Researcher: The target is an ABM domain-containing protein from Pseudomonadota, with this sequence: MYAVTVVFQIKVEAVEDFLPLMIANAEASLKDEPGCRQFDVCTDPDRPGDVFLYELYDDAAAFQAHLQTPHFKLFDAKVAGMIAQKTVRTYAKVAS

The starting binder is this nanobody: EVQLVESGGGLVQPGGSLRLSCAASGRTFNITIMAWYRQAPGKGRELVAGIFGKKFLAYADSVKGRFTISRDNAKNTLYLQMNSLRPEDTAVYYCVAEQEIPLNPSGSMAVSFYYWGQGTLVTVSS

A model of the two together, with the target as the first chain:
Amino acid sequence: MYAVTVVFQIKVEAVEDFLPLMIANAEASLKDEPGCRQFDVCTDPDRPGDVFLYELYDDAAAFQAHLQTPHFKLFDAKVAGMIAQKTVRTYAKVAS
Amino acid sequence: EVQLVESGGGLVQPGGSLRLSCAASGRTFNITIMAWYRQAPGKGRELVAGIFGKKFLAYADSVKGRFTISRDNAKNTLYLQMNSLRPEDTAVYYCVAEQEIPLNPSGSMAVSFYYWGQGTLVTVSS
Repeated sequence: MYAVTVVFQIKVEAVEDFLPLMIANAEASLKDEPGCRQFDVCTDPDRPGDVFLYELYDDAAAFQAHLQTPHFKLFDAKVAGMIAQKTVRTYAKVAS
Repeated sequence: EVQLVESGGGLVQPGGSLRLSCAASGRTFNITIMAWYRQAPGKGRELVAGIFGKKFLAYADSVKGRFTISRDNAKNTLYLQMNSLRPEDTAVYYCVAEQEIPLNPSGSMAVSFYYWGQGTLVTVSS
């Protein structure tokens, strides 16, 4: 298992537009990518611009395949201007 | 730091053409996205066109077939050729860049920063 975490700081004026796009990307990933095992989109009403992703893939190659999908590329294009900051971390080992 | 400077905006009649330029300077390594956004009066900012990685292009539906995005890597310059301009294209056009900075040598941790130009006004009016 290969874990990916993403922390977004979304511009306050863009949060309403961002969340439906993010949820649609998560749903497409789970539906269309055999190597995507889990894709959680986490929010908090007290911090509406803080969006946290927890993603699980079969391996690093499955994550690289995710980055090449049309649904991810379209999502990435649409949201780039909504993001103040994005931090990505990958974890090669997952114990559960 | 990445600095973006737009140019090429102006007043043009409907059906006319303009070419926007965005010159990137400073620490321009690892630029993973370059894009044009626009903001019309009373509206939010919207994607017009973007280049993602080396060759993935995206266009807003409203500009497909009329606008062409391109990049000159030797000059670190992004272009937007705008043809068949309409009054609805009136907006301030912004250049945006995403820079991805690895936080460790393996690249298992990275932070993306987003830089915006000051904008260039395009007015389409008879």

Modeller: Every structure and binding outcome here comes from computation rather than laboratory measurement.

Researcher: Numbering sequentially along each chain, the binder's Y114, in CDR3, rests against the target's A80 and I83. What does Y114M do?

Modeller: Predicted affinity falls, so the starting design remains the reference for comparison. Methionine reaches the same two residues, but a flexible chain probably covers this nonpolar patch less well than a broad ring.

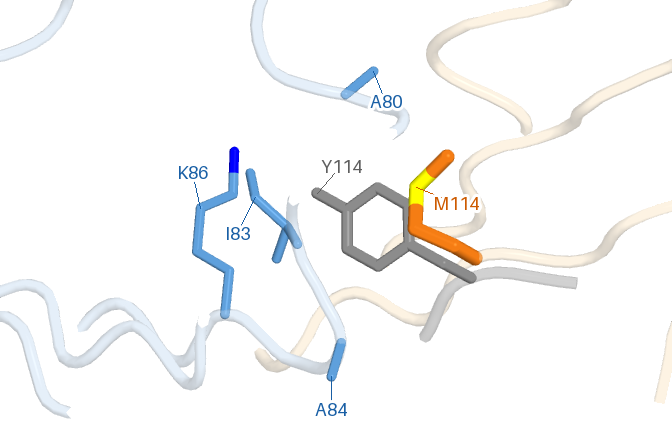
Y114M is shown near A80, I83 and K86, with the binder's old side chain gray, its new one orange and target residues blue. Here and below, any dashes link polar atoms that lie close in one sampled model; only those that persist from model to model count as bonds in the text.

Researcher: In CDR3, E98 forms a salt bridge with target K86 and lies near target D76, while M109 touches target R89. What about E98K+M109E?

Modeller: With this pair, predicted affinity falls. Binder K98 pairs with D76 and binder E109 with R89, but K98 also brings a positive charge close to K86. That repulsion may outweigh the gains, though neither replacement is tested alone.

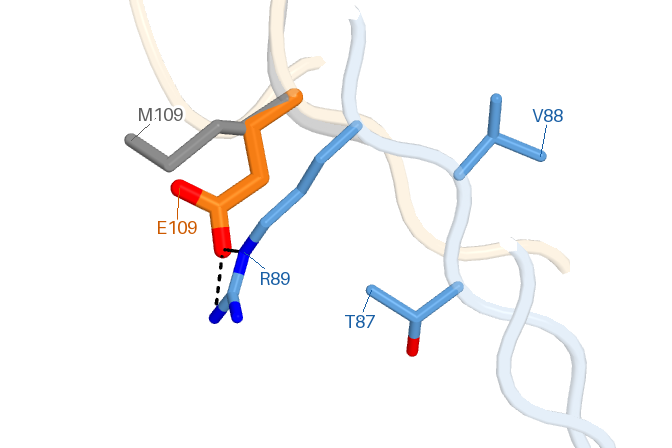
M109E appears beside target T87, V88 and R89.

Researcher: S112, also in CDR3, lies against target K86, and their backbones share a hydrogen bond. How does S112H fare?

Modeller: Predicted affinity holds about level, and serine stays. Histidine keeps both interactions and finds no new partner, which may be why little changes.

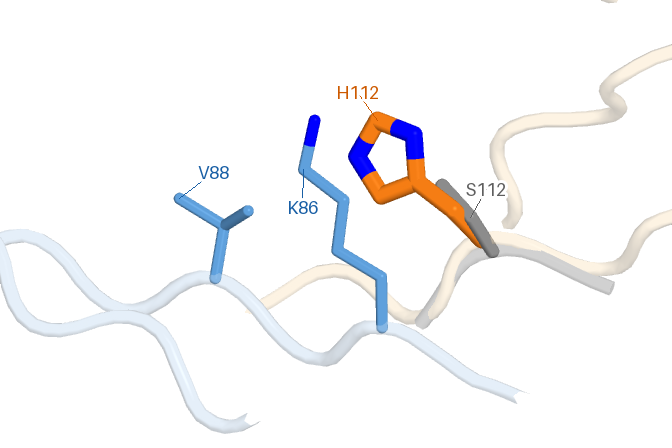
S112H is drawn with target K86 and V88.

Researcher: And M109E+S112F, where the old side chains touch target R89 and K86 respectively?

Modeller: Predicted affinity rises, and this variant becomes the reference. Binder E109 adds a salt bridge to R89, while F112 keeps its hold on K86 and extends to target V88. Charge pairing and added nonpolar contact could both help, and their shares cannot be separated here.

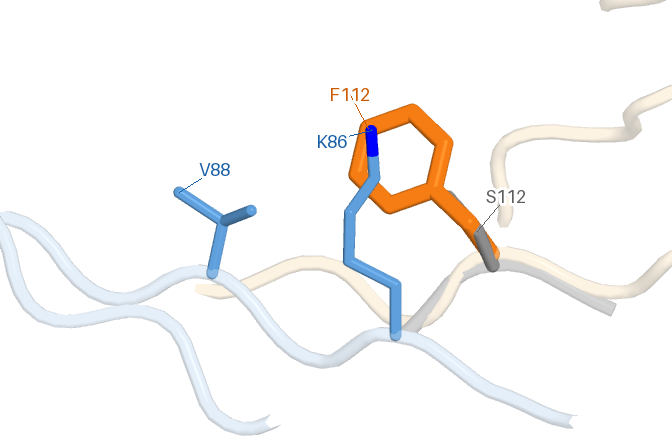
S112F is shown next to target K86 and V88.

Researcher: In CDR1, I33 only grazes D76 and A80 in the target's helical region. What follows from I33L?

Modeller: It brings a rise in predicted affinity and is carried forward. Leucine settles against target A77, perhaps because branching farther from the backbone suits this surface. Elsewhere, binder F56 gains contact with target P70, binder E98 loses its salt bridge to target K86, and binder V111 eases away from target T87.

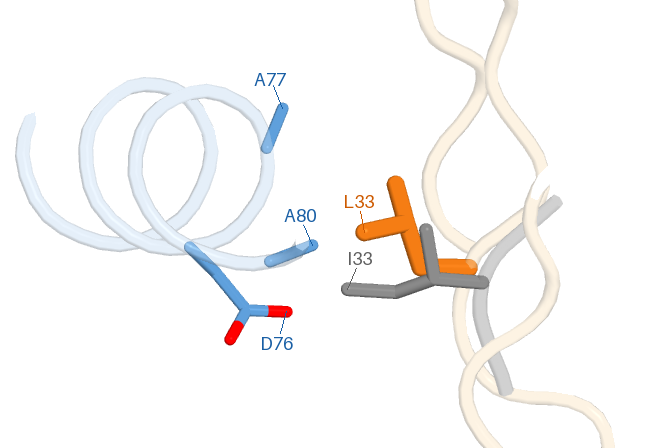
I33L is pictured with target D76, A77 and A80.

Researcher: Binder E98 still sits near the like charge of target D76. What happens with E98R?

Modeller: Predicted affinity falls. Arginine bridges to D76 but approaches target K86, as lysine did, suggesting that a positive charge here trades one repulsion for another. Binder V111 regains target T87, but binder L33 and F56 lose target A77 and P70, and a hydrogen bond from binder S108 to target T90 disappears.

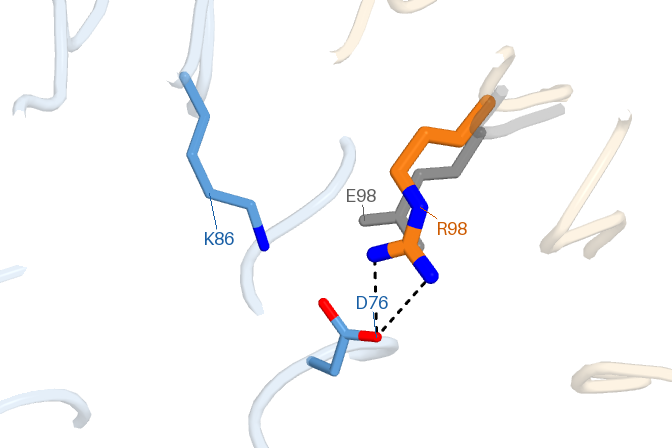
E98R is shown with target D76 and K86.

Researcher: Binder V111 skims target Q85, K86 and T87, while its neighbour F112 lies against K86 and V88 on that strand. What does V111L+F112N give?

Modeller: A fall in predicted affinity. Leucine reaches T87 and binder E98 recovers its bridge to K86, but asparagine, while keeping the backbone bond, gives up V88. Losing that nonpolar contact is a plausible cause, although leucine may contribute.

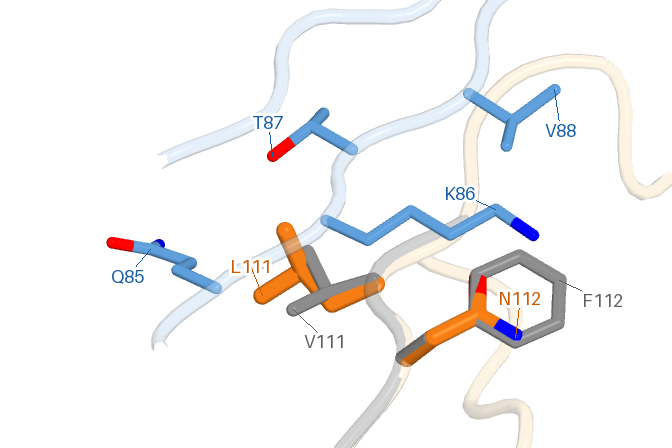
V111L+F112N appears alongside target Q85, K86, T87 and V88.

Researcher: In CDR2, F56 leans on target P70 and K73. How does F56S compare?

Modeller: Predicted affinity is essentially unchanged, so the reference keeps phenylalanine. Serine loses P70 but still touches K73 and adds a hydrogen bond to it, which may balance the loss.

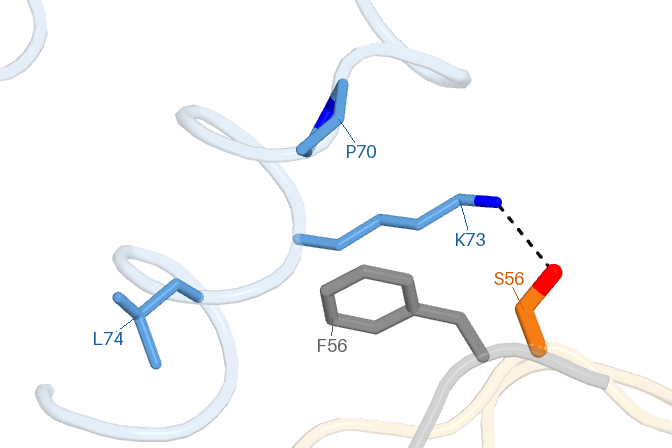
F56S is drawn near target P70, K73 and L74.

Researcher: F52, in the same loop, contacts target F72, K73 and D76. What about F52V?

Modeller: Here predicted affinity rises, making this the new reference. Valine touches only K73, but binder L33 now fits against target D76 and A80 as well as A77. The smaller side chain probably lets its neighbour sit closer to the helix.

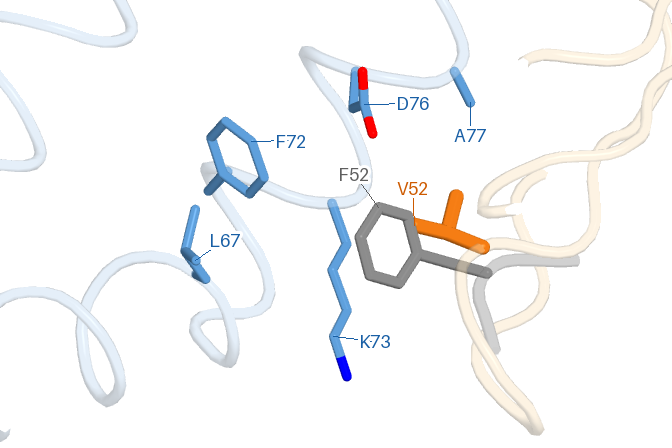
F52V is shown with target F72, K73, D76 and A77.

Researcher: Binder F112 lies over target K86 and V88. What is the effect of F112D?

Modeller: Predicted affinity falls. Aspartate preserves the backbone bond and adds a salt bridge with K86, but loses V88. The ring's nonpolar contact seems worth more than a charge pair, whose partners must shed water to meet.

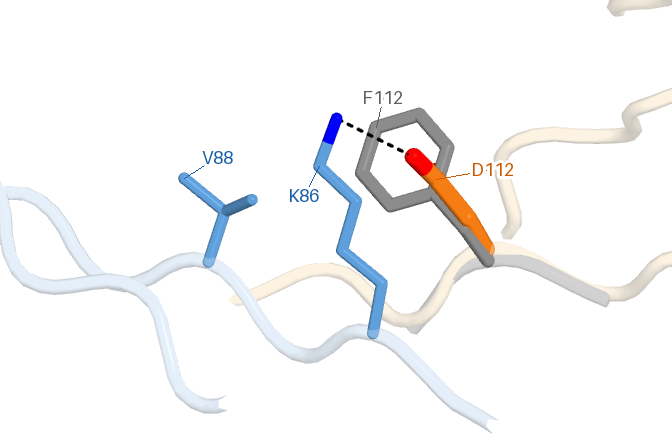
F112D appears beside target K86 and V88.

Researcher: S108, in CDR3, hydrogen bonds to target T90 through its own backbone. And S108N?

Modeller: Predicted affinity barely moves, and serine is retained. The bond between the two backbones survives while a second bond to T90 is lost, suggesting that the backbone pairing matters more.

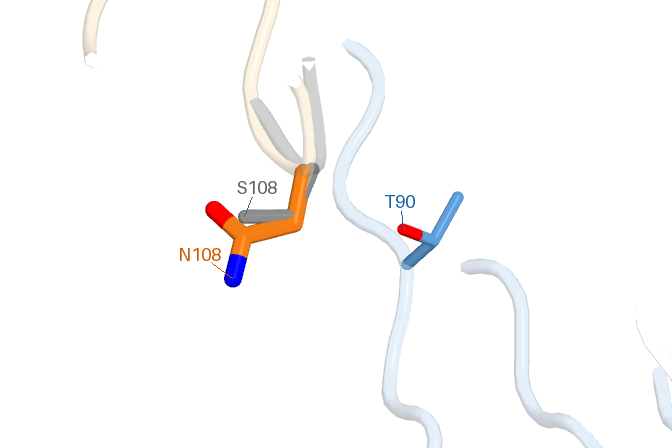
S108N is pictured with target T90.

Researcher: Binder V52 touches target K73. What comes of V52W?

Modeller: This replacement makes predicted affinity fall. Tryptophan spans target K73, D76 and A77, yet target A80 loses both its contact with binder L33 and its backbone hydrogen bond from framework Y37. As with phenylalanine, bulk here appears to hold neighbouring residues off the helix.

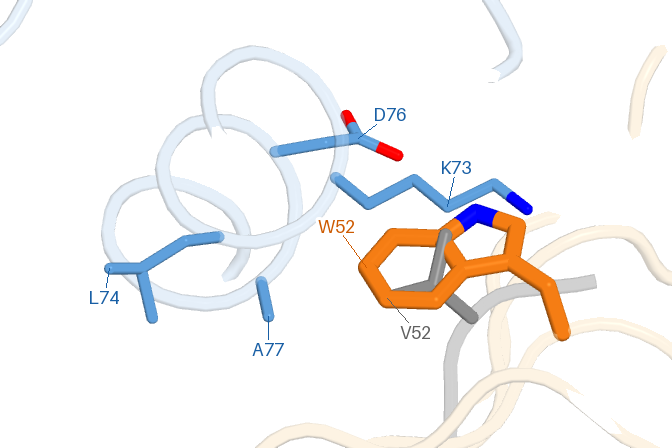
V52W is drawn with target K73, L74, D76 and A77.

Researcher: Binder F56 meets target P70 and K73, and binder E109 has its salt bridge with target R89. How does F56Q+E109Y do?

Modeller: Predicted affinity falls sharply. Glutamine keeps only K73. Tyrosine touches target T87 and R89, with a hydrogen bond in place of the salt bridge, and binder E98 pairs with target K86 again. Since position 56 tolerates serine, tyrosine is the likelier cause, but this variant does not isolate it.

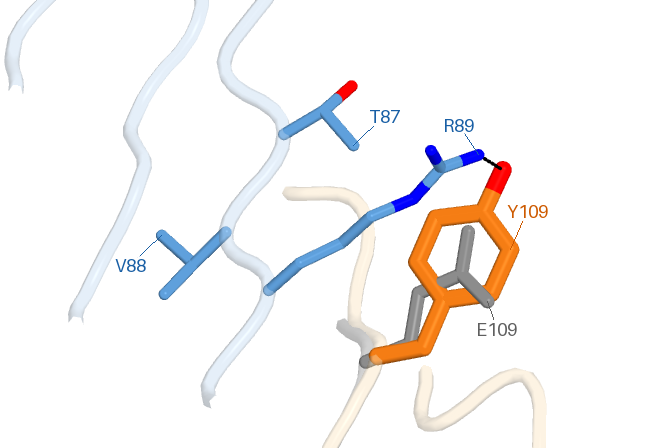
E109Y is shown beside target T87, V88 and R89.

Researcher: What if that same partner of target R89 takes the replacement E109D?

Modeller: Predicted affinity stays about the same, and glutamate remains. Aspartate touches R89 without a salt bridge and hydrogen bonds to target T90, perhaps in compensation. Binder S108 exchanges its backbone pairing with T90 for another hydrogen bond, and binder V52 reaches target A77.

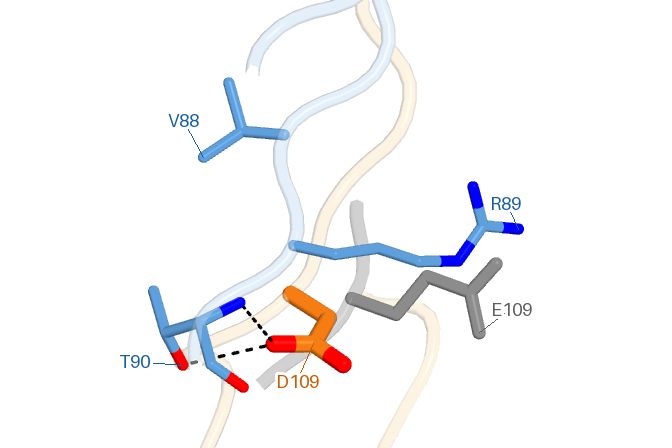
E109D appears with target V88, R89 and T90.

Researcher: Binder V111 makes only glancing contact with target Q85, K86 and T87. What does V111I do?

Modeller: There is no appreciable change in predicted affinity, so valine stays. Isoleucine rests against Q85, but one extra methyl group beside a polar residue probably adds little.

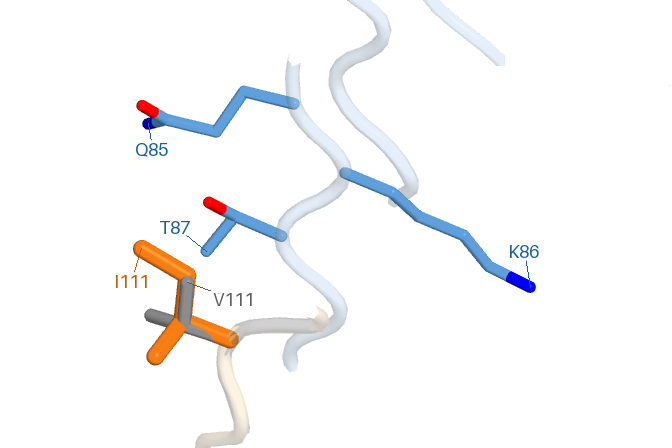
V111I is drawn near target Q85, K86 and T87.

Researcher: In CDR3, S108 and A110 pair their backbones with target T90 and V88 respectively. What about S108I+A110F?

Modeller: Predicted affinity falls for this variant. Both pairings persist, although the second bond to T90 goes. Neither larger side chain gains a contact, so they may add nonpolar bulk with nowhere to bury it.

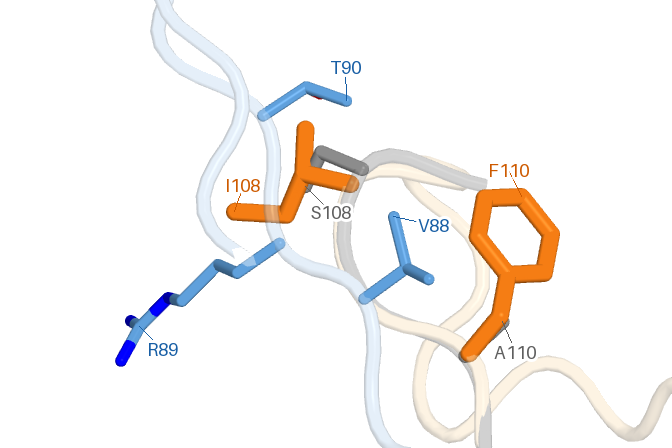
S108I+A110F is shown along target V88, R89 and T90.

Researcher: Binder L33 sits against target D76, A77 and A80, and binder A110 bonds to the backbone of target V88. How does L33F+A110L compare?

Modeller: The result is a steep fall in predicted affinity. Phenylalanine keeps A77 and A80 but loses D76, and leucine retains the backbone bond. Crowding at either site is possible, but the contacts do not explain so large an effect.

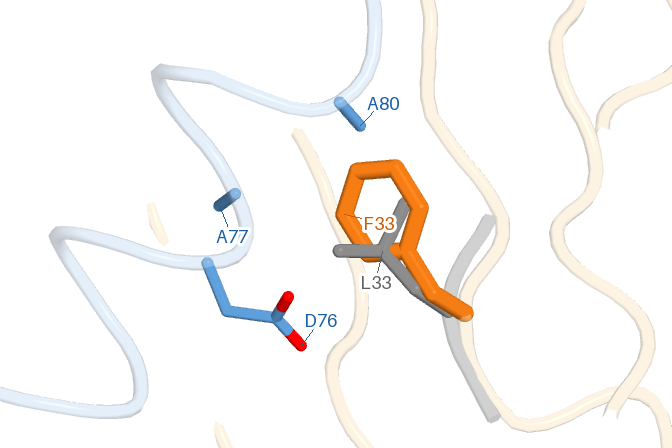
L33F is pictured with target D76, A77 and A80.

Researcher: And A110P alone, at that same backbone link to target V88?

Modeller: Predicted affinity falls a long way. The model retains a backbone hydrogen bond and even adds side-chain contact with V88. However, proline has no amide hydrogen to donate and restricts the backbone, so it probably suits strand pairing poorly.

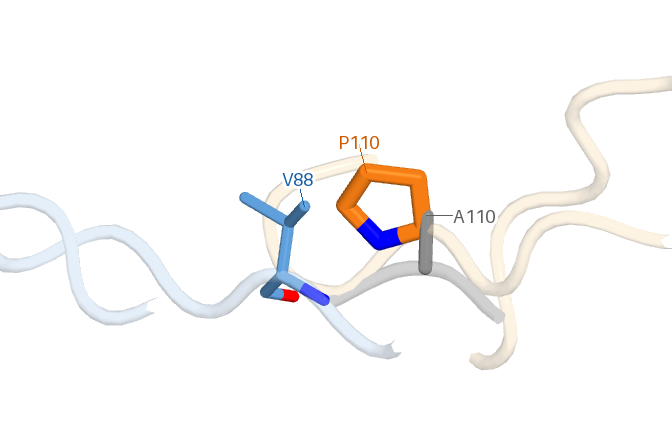
A110P appears next to target V88.

Researcher: A58, in CDR2, just brushes target L74 and A77. What happens with A58K?

Modeller: Predicted affinity falls heavily. Lysine reaches L74 and binder V52 gains A77, but binder Y37 loses its hydrogen bond to the backbone of target A80. A long, charged side chain may fit badly beside these nonpolar residues and shift the binder on the helix.

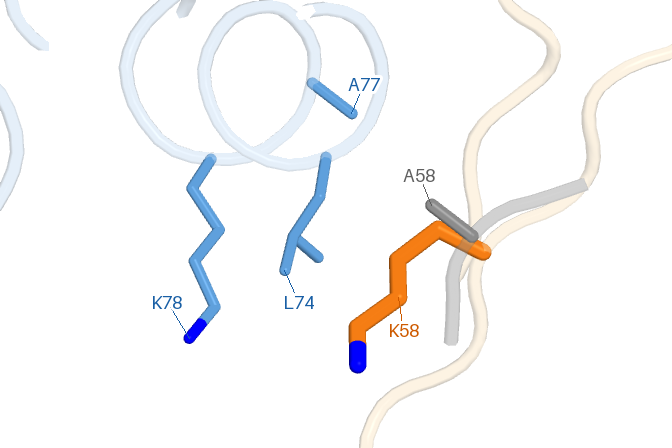
A58K is drawn with target L74, A77 and K78.

Researcher: Which design is best overall?

Modeller: The one carrying I33L+F52V+M109E+S112F. Its predicted affinity is far above that of the start, and its interface is modelled with confidence. Its sequence is: EVQLVESGGGLVQPGGSLRLSCAASGRTFNITLMAWYRQAPGKGRELVAGIVGKKFLAYADSVKGRFTISRDNAKNTLYLQMNSLRPEDTAVYYCVAEQEIPLNPSGSEAVFFYYWGQGTLVTVSS

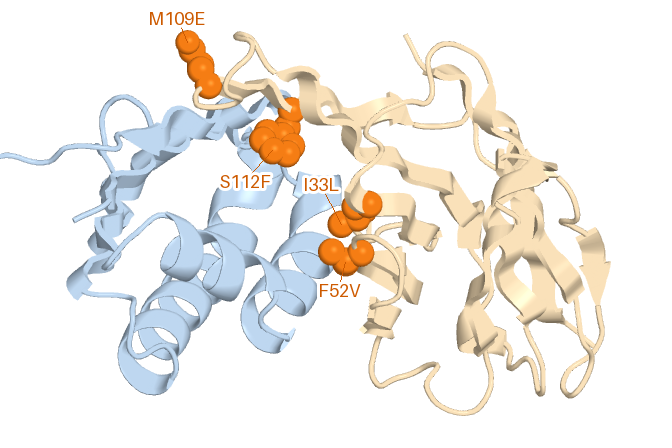
The final complex has the target in pale blue and the binder in pale orange, with side chains that differ from the start as orange spheres.

Researcher: What does this target want from a binder?

Modeller: Along the target's strand, the predictions favor backbone pairing of binder positions 108, 110 and 112 with target T90, V88 and K86. They prefer an acidic side chain at binder position 109, alanine at 110 and phenylalanine at 112, with some latitude at 108 and 111.

Against the helical region, they favor leucine at binder position 33, compact residues at 52 and 58, and tyrosine at 114, while 56 accepts phenylalanine or serine. Framework Y37, L47 and W116 also contact this region, though no variant tests them.

They disfavor a positive charge at binder position 98, large rings at 52, lysine at 58 and proline at 110, and probably bulk at 110 too. An added contact or salt bridge does not reliably raise predicted affinity, especially when it costs the close fit of nearby residues.